# Nanobody variants against an HPF/RaiA family protein

The target was an HPF/RaiA family ribosome-associated protein from *Silanimonas*.

Target sequence: MRIDLLHRHHPRHADLHDAVLRRALRLLGRVADRIEGLAVSVADLNGPKGGIDRQCQVGAKLRDGRMLHVRARSSEIGKAIDAALHKLSRRIVCDQQRRHSLRRHARSPADRAMATR

Starting nanobody sequence: QVQLQESGGGLVQAGGSLRLSCTTSGFTSPNGVLSWFRQAPGEEREFVGAIMRSSSRTDYADSVKGRFTISRDNAKNTFYLQMNSLKTEDTAVYYCAALDVGAASPLFVIAPLYWGQGTQVTVSS

Every structure and every effect on binding described here was computed, not measured.

## P106V

With P106V, in the binder's CDR3 loop, the modelled interaction became much weaker. The proline had made no steady contact with the target, and the variant could not be placed reliably, so contacts did not explain the loss. Valine, which branches next to the backbone, may have disturbed the shape of the loop. The proline stayed.

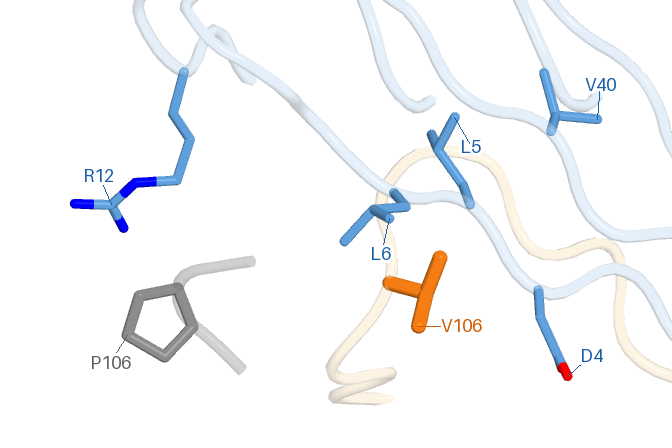
P106V laid onto the earlier pose, with the old side chain gray, the new one orange and target residues D4, L5, L6, R12 and V40 blue. Each close-up shows one of several predicted models, with close polar atoms joined by dashes; the text follows the consensus of the predictions, so the two can differ.

## L107N

The neighbouring mutation, L107N, strengthened the modelled interaction. Both residues formed a backbone hydrogen bond with H7, in a strand of the target, but asparagine also packed against that histidine. A compact polar amide may have suited the imidazole ring better than a hydrocarbon side chain did. This variant became the best design so far.

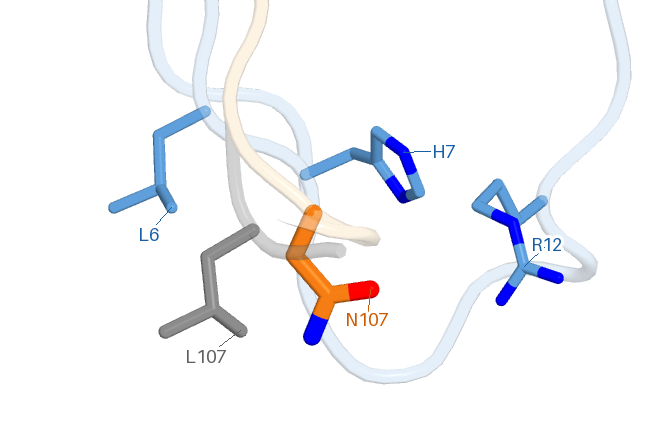
L107N with target residues L6, H7 and R12.

## M52G and R57K

The modelled interaction grew stronger when M52G and R57K were made together in CDR2. Binder M52 had rested against target helix residues D18 and R22, while binder R57 had pressed its positive charge close to that same arginine. Glycine and lysine only grazed this surface, and binder V33 gained contact with target R22. Relief of crowding or charge repulsion was plausible, although neither mutation was tested alone. Both were carried forward.

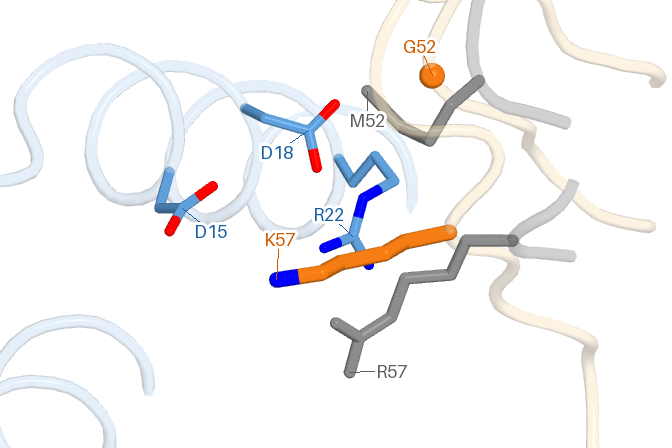
M52G and R57K with target residues D15, D18 and R22.

## F108K

F108K left the modelled interaction essentially unchanged. The CDR3 phenylalanine had lain across target strand residues D4, L5 and L6, whereas lysine only brushed the two leucines. The aromatic packing therefore seemed dispensable, at least with a long, flexible replacement. The mutation was not kept.

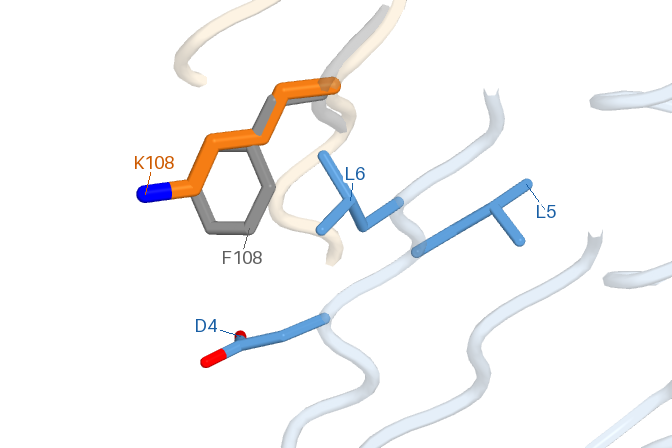
F108K with target residues D4, L5 and L6.

## L113D

L113D weakened the modelled interaction sharply and was dropped. This CDR3 leucine had hydrogen-bonded to the backbone of target M1 and packed against target M1 and L25. No dependable pose emerged for the aspartate variant, but a likely cause was the cost of placing a charged carboxylate among hydrophobic side chains.

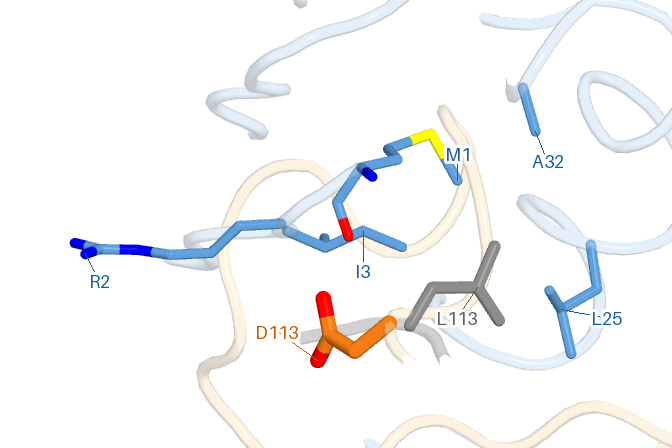
L113D laid onto the earlier pose, with target residues M1, R2, I3, L25 and A32.

## P106H and L113M

Combining P106H with L113M made no appreciable difference to the modelled interaction. In the best design so far, binder P106 formed a backbone hydrogen bond to target H7. Histidine preserved it and added packing on target H13. Methionine reproduced the leucine's contacts with target M1 and L25, as might be expected of another sizeable hydrophobic residue, while binder F108 lost its packing on target L5. Neither mutation was retained.

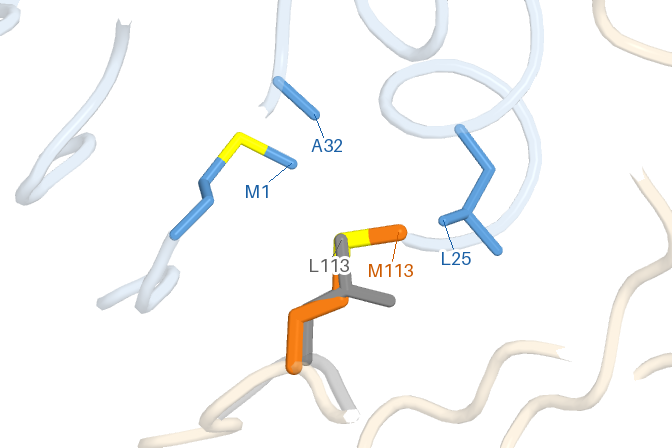
L113M with target residues M1, L25 and A32.

## A111F

The modelled interaction was far weaker with A111F. The CDR3 alanine had paired its backbone with target I3 and set its methyl group against target L21. Phenylalanine instead met target L38 in a shifted pose. Binder V101 gained contact with target H17, but binder L99 left target I3, and binder P106 and N107 lost their hydrogen bonds to target H7. The ring was probably too large for the space between strand and helix, and alanine remained.

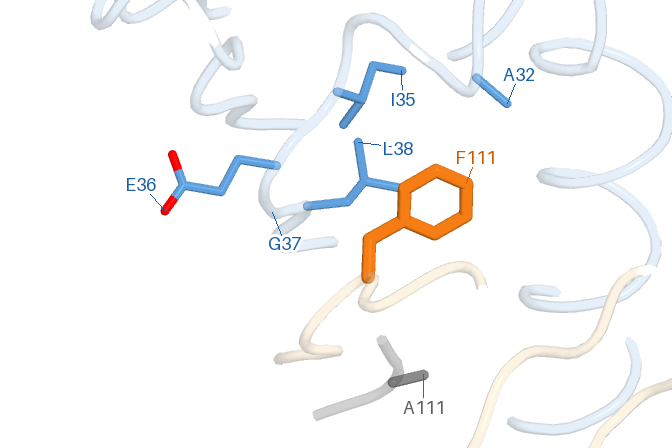
A111F with the old binder laid onto the new pose, showing target residues A32, I35, E36, G37 and L38.

## K57A and P106N

After K57A and P106N, the strength of the modelled interaction was about the same. Binder K57 had only skimmed target D15, D18 and R22, and alanine kept a marginal contact with the last of these. Asparagine lost the proline's backbone hydrogen bond to target H7 and scarcely reached target H17. Neither the lysine's charge nor the proline's ring appeared essential, but the variant was not adopted.

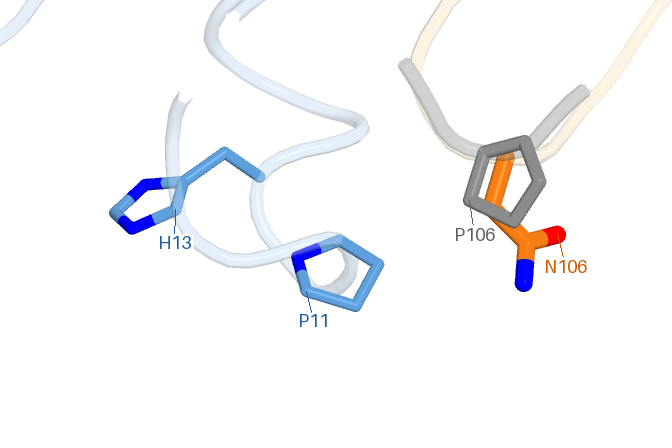
P106N with target residues P11 and H13.

## V33I

V33I, in CDR1, neither strengthened nor weakened the modelled interaction noticeably. Valine had packed against target L21, R22 and L25; isoleucine kept the first two and exchanged L25 for D18. The extra methylene seemed to move the contact along the helix without improving it, and valine was retained.

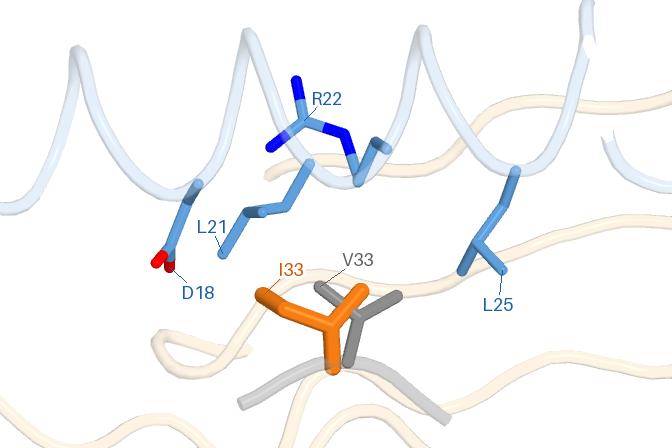
V33I with target residues D18, L21, R22 and L25.

## S55K

The modelled interaction held steady with S55K. The CDR2 serine had hydrogen-bonded to target D18, whereas lysine found no lasting partner, despite carrying the opposite charge to that aspartate. The hydrogen bond probably contributed little, as is common where water competes for the same groups. The mutation was set aside.

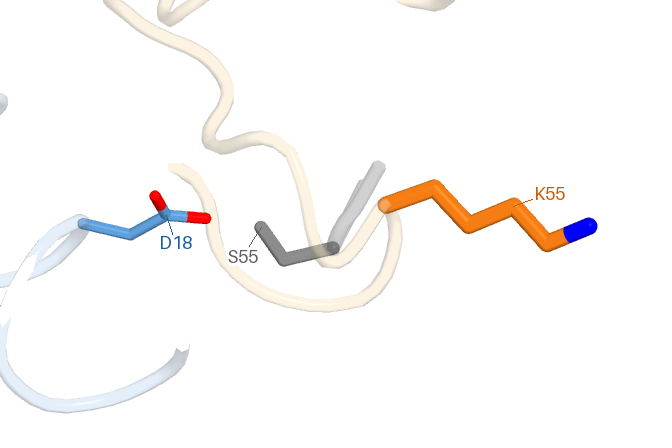
S55K with target residue D18.

## N107S and L113V

Together, N107S and L113V made the modelled interaction much weaker. Serine lost the backbone bond and packing with target H7, keeping only a faint contact with target L6. Valine lost the backbone bond to target M1 and hardly reached target L25. Binder P106 also gave up its bond to target H7, and binder F108 its packing on target D4 and L5. CDR3 thus appeared to loosen at both ends of its pairing with the target, although the loss could not be assigned to either mutation. Both were discarded.

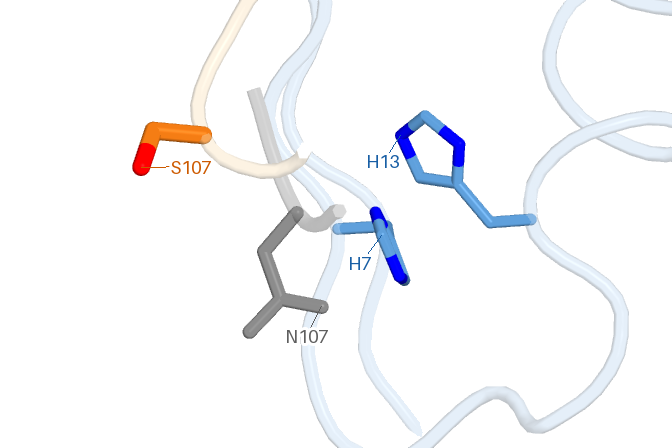
N107S with target residues H7 and H13.

## S35I and F108V

A large weakening of the modelled interaction followed S35I and F108V. In CDR1, isoleucine packed against target L25, which serine had only grazed. In CDR3, valine kept little of the phenylalanine's contact with the target strand. Binder N107 stopped packing on target H7, and binder K57 moved against target R22.

Since F108K had shed similar contacts harmlessly, loss of the ring alone was an unlikely explanation. Bulk at position 35 or branching at position 108 might have been responsible. Neither mutation was kept.

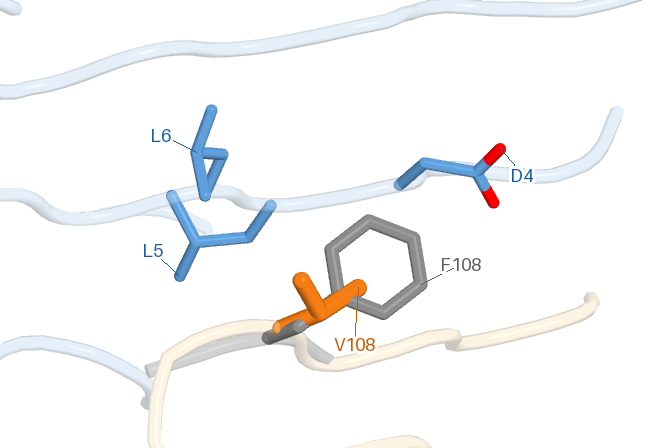
F108V with target residues D4, L5 and L6.

## L99V

L99V gave a weaker modelled interaction and was not carried forward. The CDR3 leucine had spanned target I3 in the strand and target L21 and L25 in the helix. Valine held only the helix contacts, and binder F108 lost its packing on target L5. The shorter side chain apparently could not bridge this hydrophobic surface.

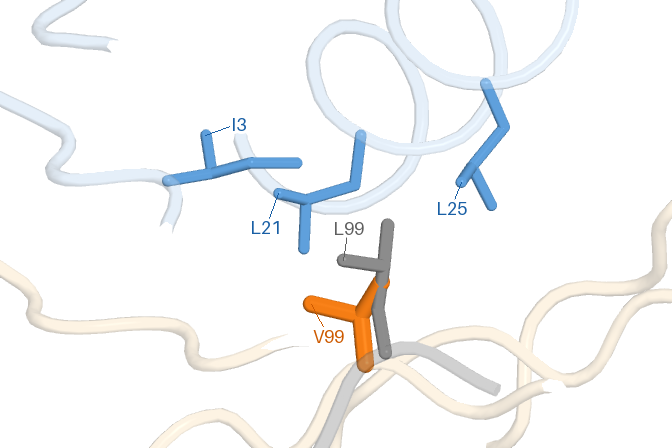
L99V with target residues I3, L21 and L25.

## P112K

With P112K, the modelled interaction became stronger. Proline and lysine alike made only glancing contact with target M1 and R2. Elsewhere, binder P106 gained packing on target H13, while binder F108 lost it on target D4 and L5. These contacts offered no clear explanation, though removing the proline's constraint may have let CDR3 settle differently. This variant became the best design so far.

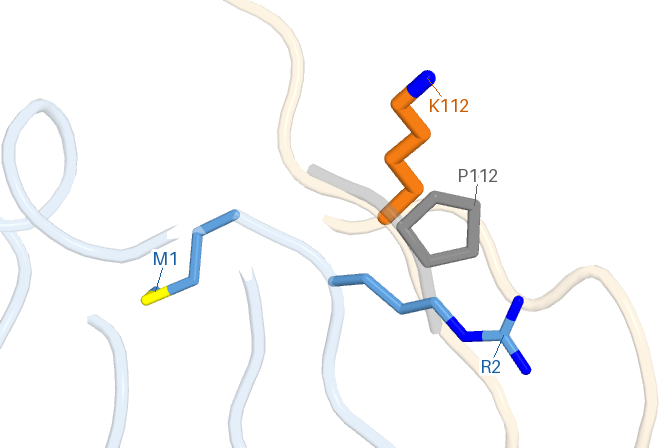
P112K with target residues M1 and R2.

## S35M and V109T

S35M and V109T weakened the modelled interaction greatly. Methionine reached target R22, L25 and R26, where serine had barely met L25. Threonine kept the valine's backbone bond to target L5 but replaced its packing on target H17 with a hydrogen bond. New contacts joined binder D59, F108 and W115 to target R26, D4 and G29, respectively. However, binder V33 lost its packing on target L21 and L25, as did binder F47 on target L25.

As with S35I, a larger residue at position 35 may have disturbed the fit, but the polar threonine could equally have been costly. Neither mutation was retained.

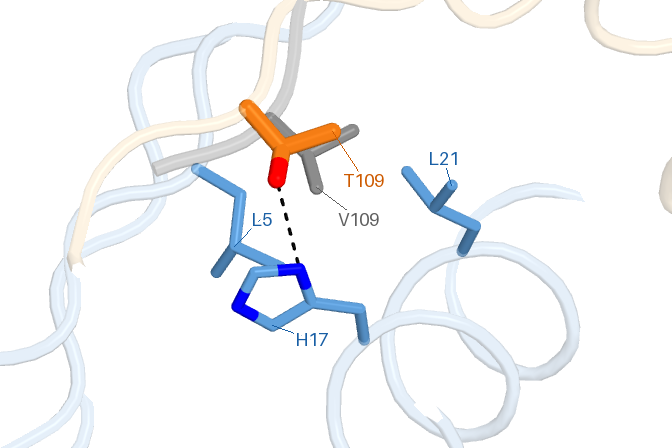
V109T with target residues L5, H17 and L21.

## M52G, R57K, L107N and P112K combined

The best design overall carried M52G, R57K, L107N and P112K. Its modelled interaction was much stronger than that of the starting design, and its interface was predicted with confidence.

Final sequence: QVQLQESGGGLVQAGGSLRLSCTTSGFTSPNGVLSWFRQAPGEEREFVGAIGRSSSKTDYADSVKGRFTISRDNAKNTFYLQMNSLKTEDTAVYYCAALDVGAASPNFVIAKLYWGQGTQVTVSS

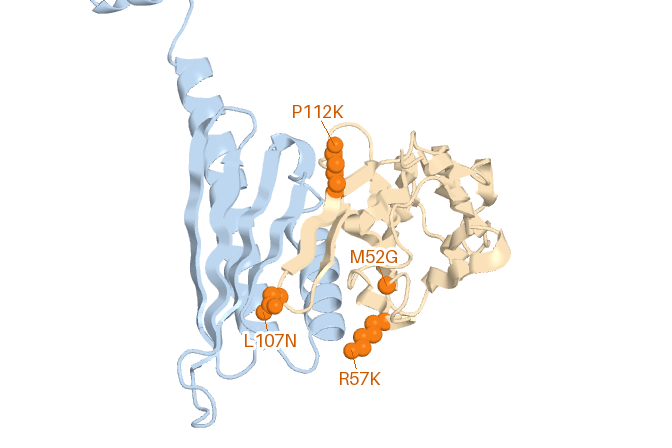
The whole final complex, with the target pale blue, the binder pale orange and the side chains that differ from the start as orange spheres.

The predictions favored a CDR3 running along the target's N-terminal strand, with binder N107, V109, A111 and L113 bonded backbone to backbone with target H7, L5, I3 and M1, respectively. Beside it, binder V33, F37, F47 and L99 covered the hydrophobic helix face around target L21 and L25. Binder E44 and D59, neither of which was varied, formed salt bridges with target R34 and R22.

In the binder, the preferred side chains were asparagine at 107, a small alanine at 111, a leucine's reach at 99, leucine or methionine at 113, and lysine over proline at 112. Glycine at 52 with lysine at 57 was favored as a pair, while positions 33 and 55 tolerated the changes tried. The predictions argued against valine at 106, an aromatic ring at 111 and a negative charge at 113. Less certainly, because these mutations came in pairs, they also disfavored bulk at 35, serine at 107, threonine at 109 and valine at 108 or 113.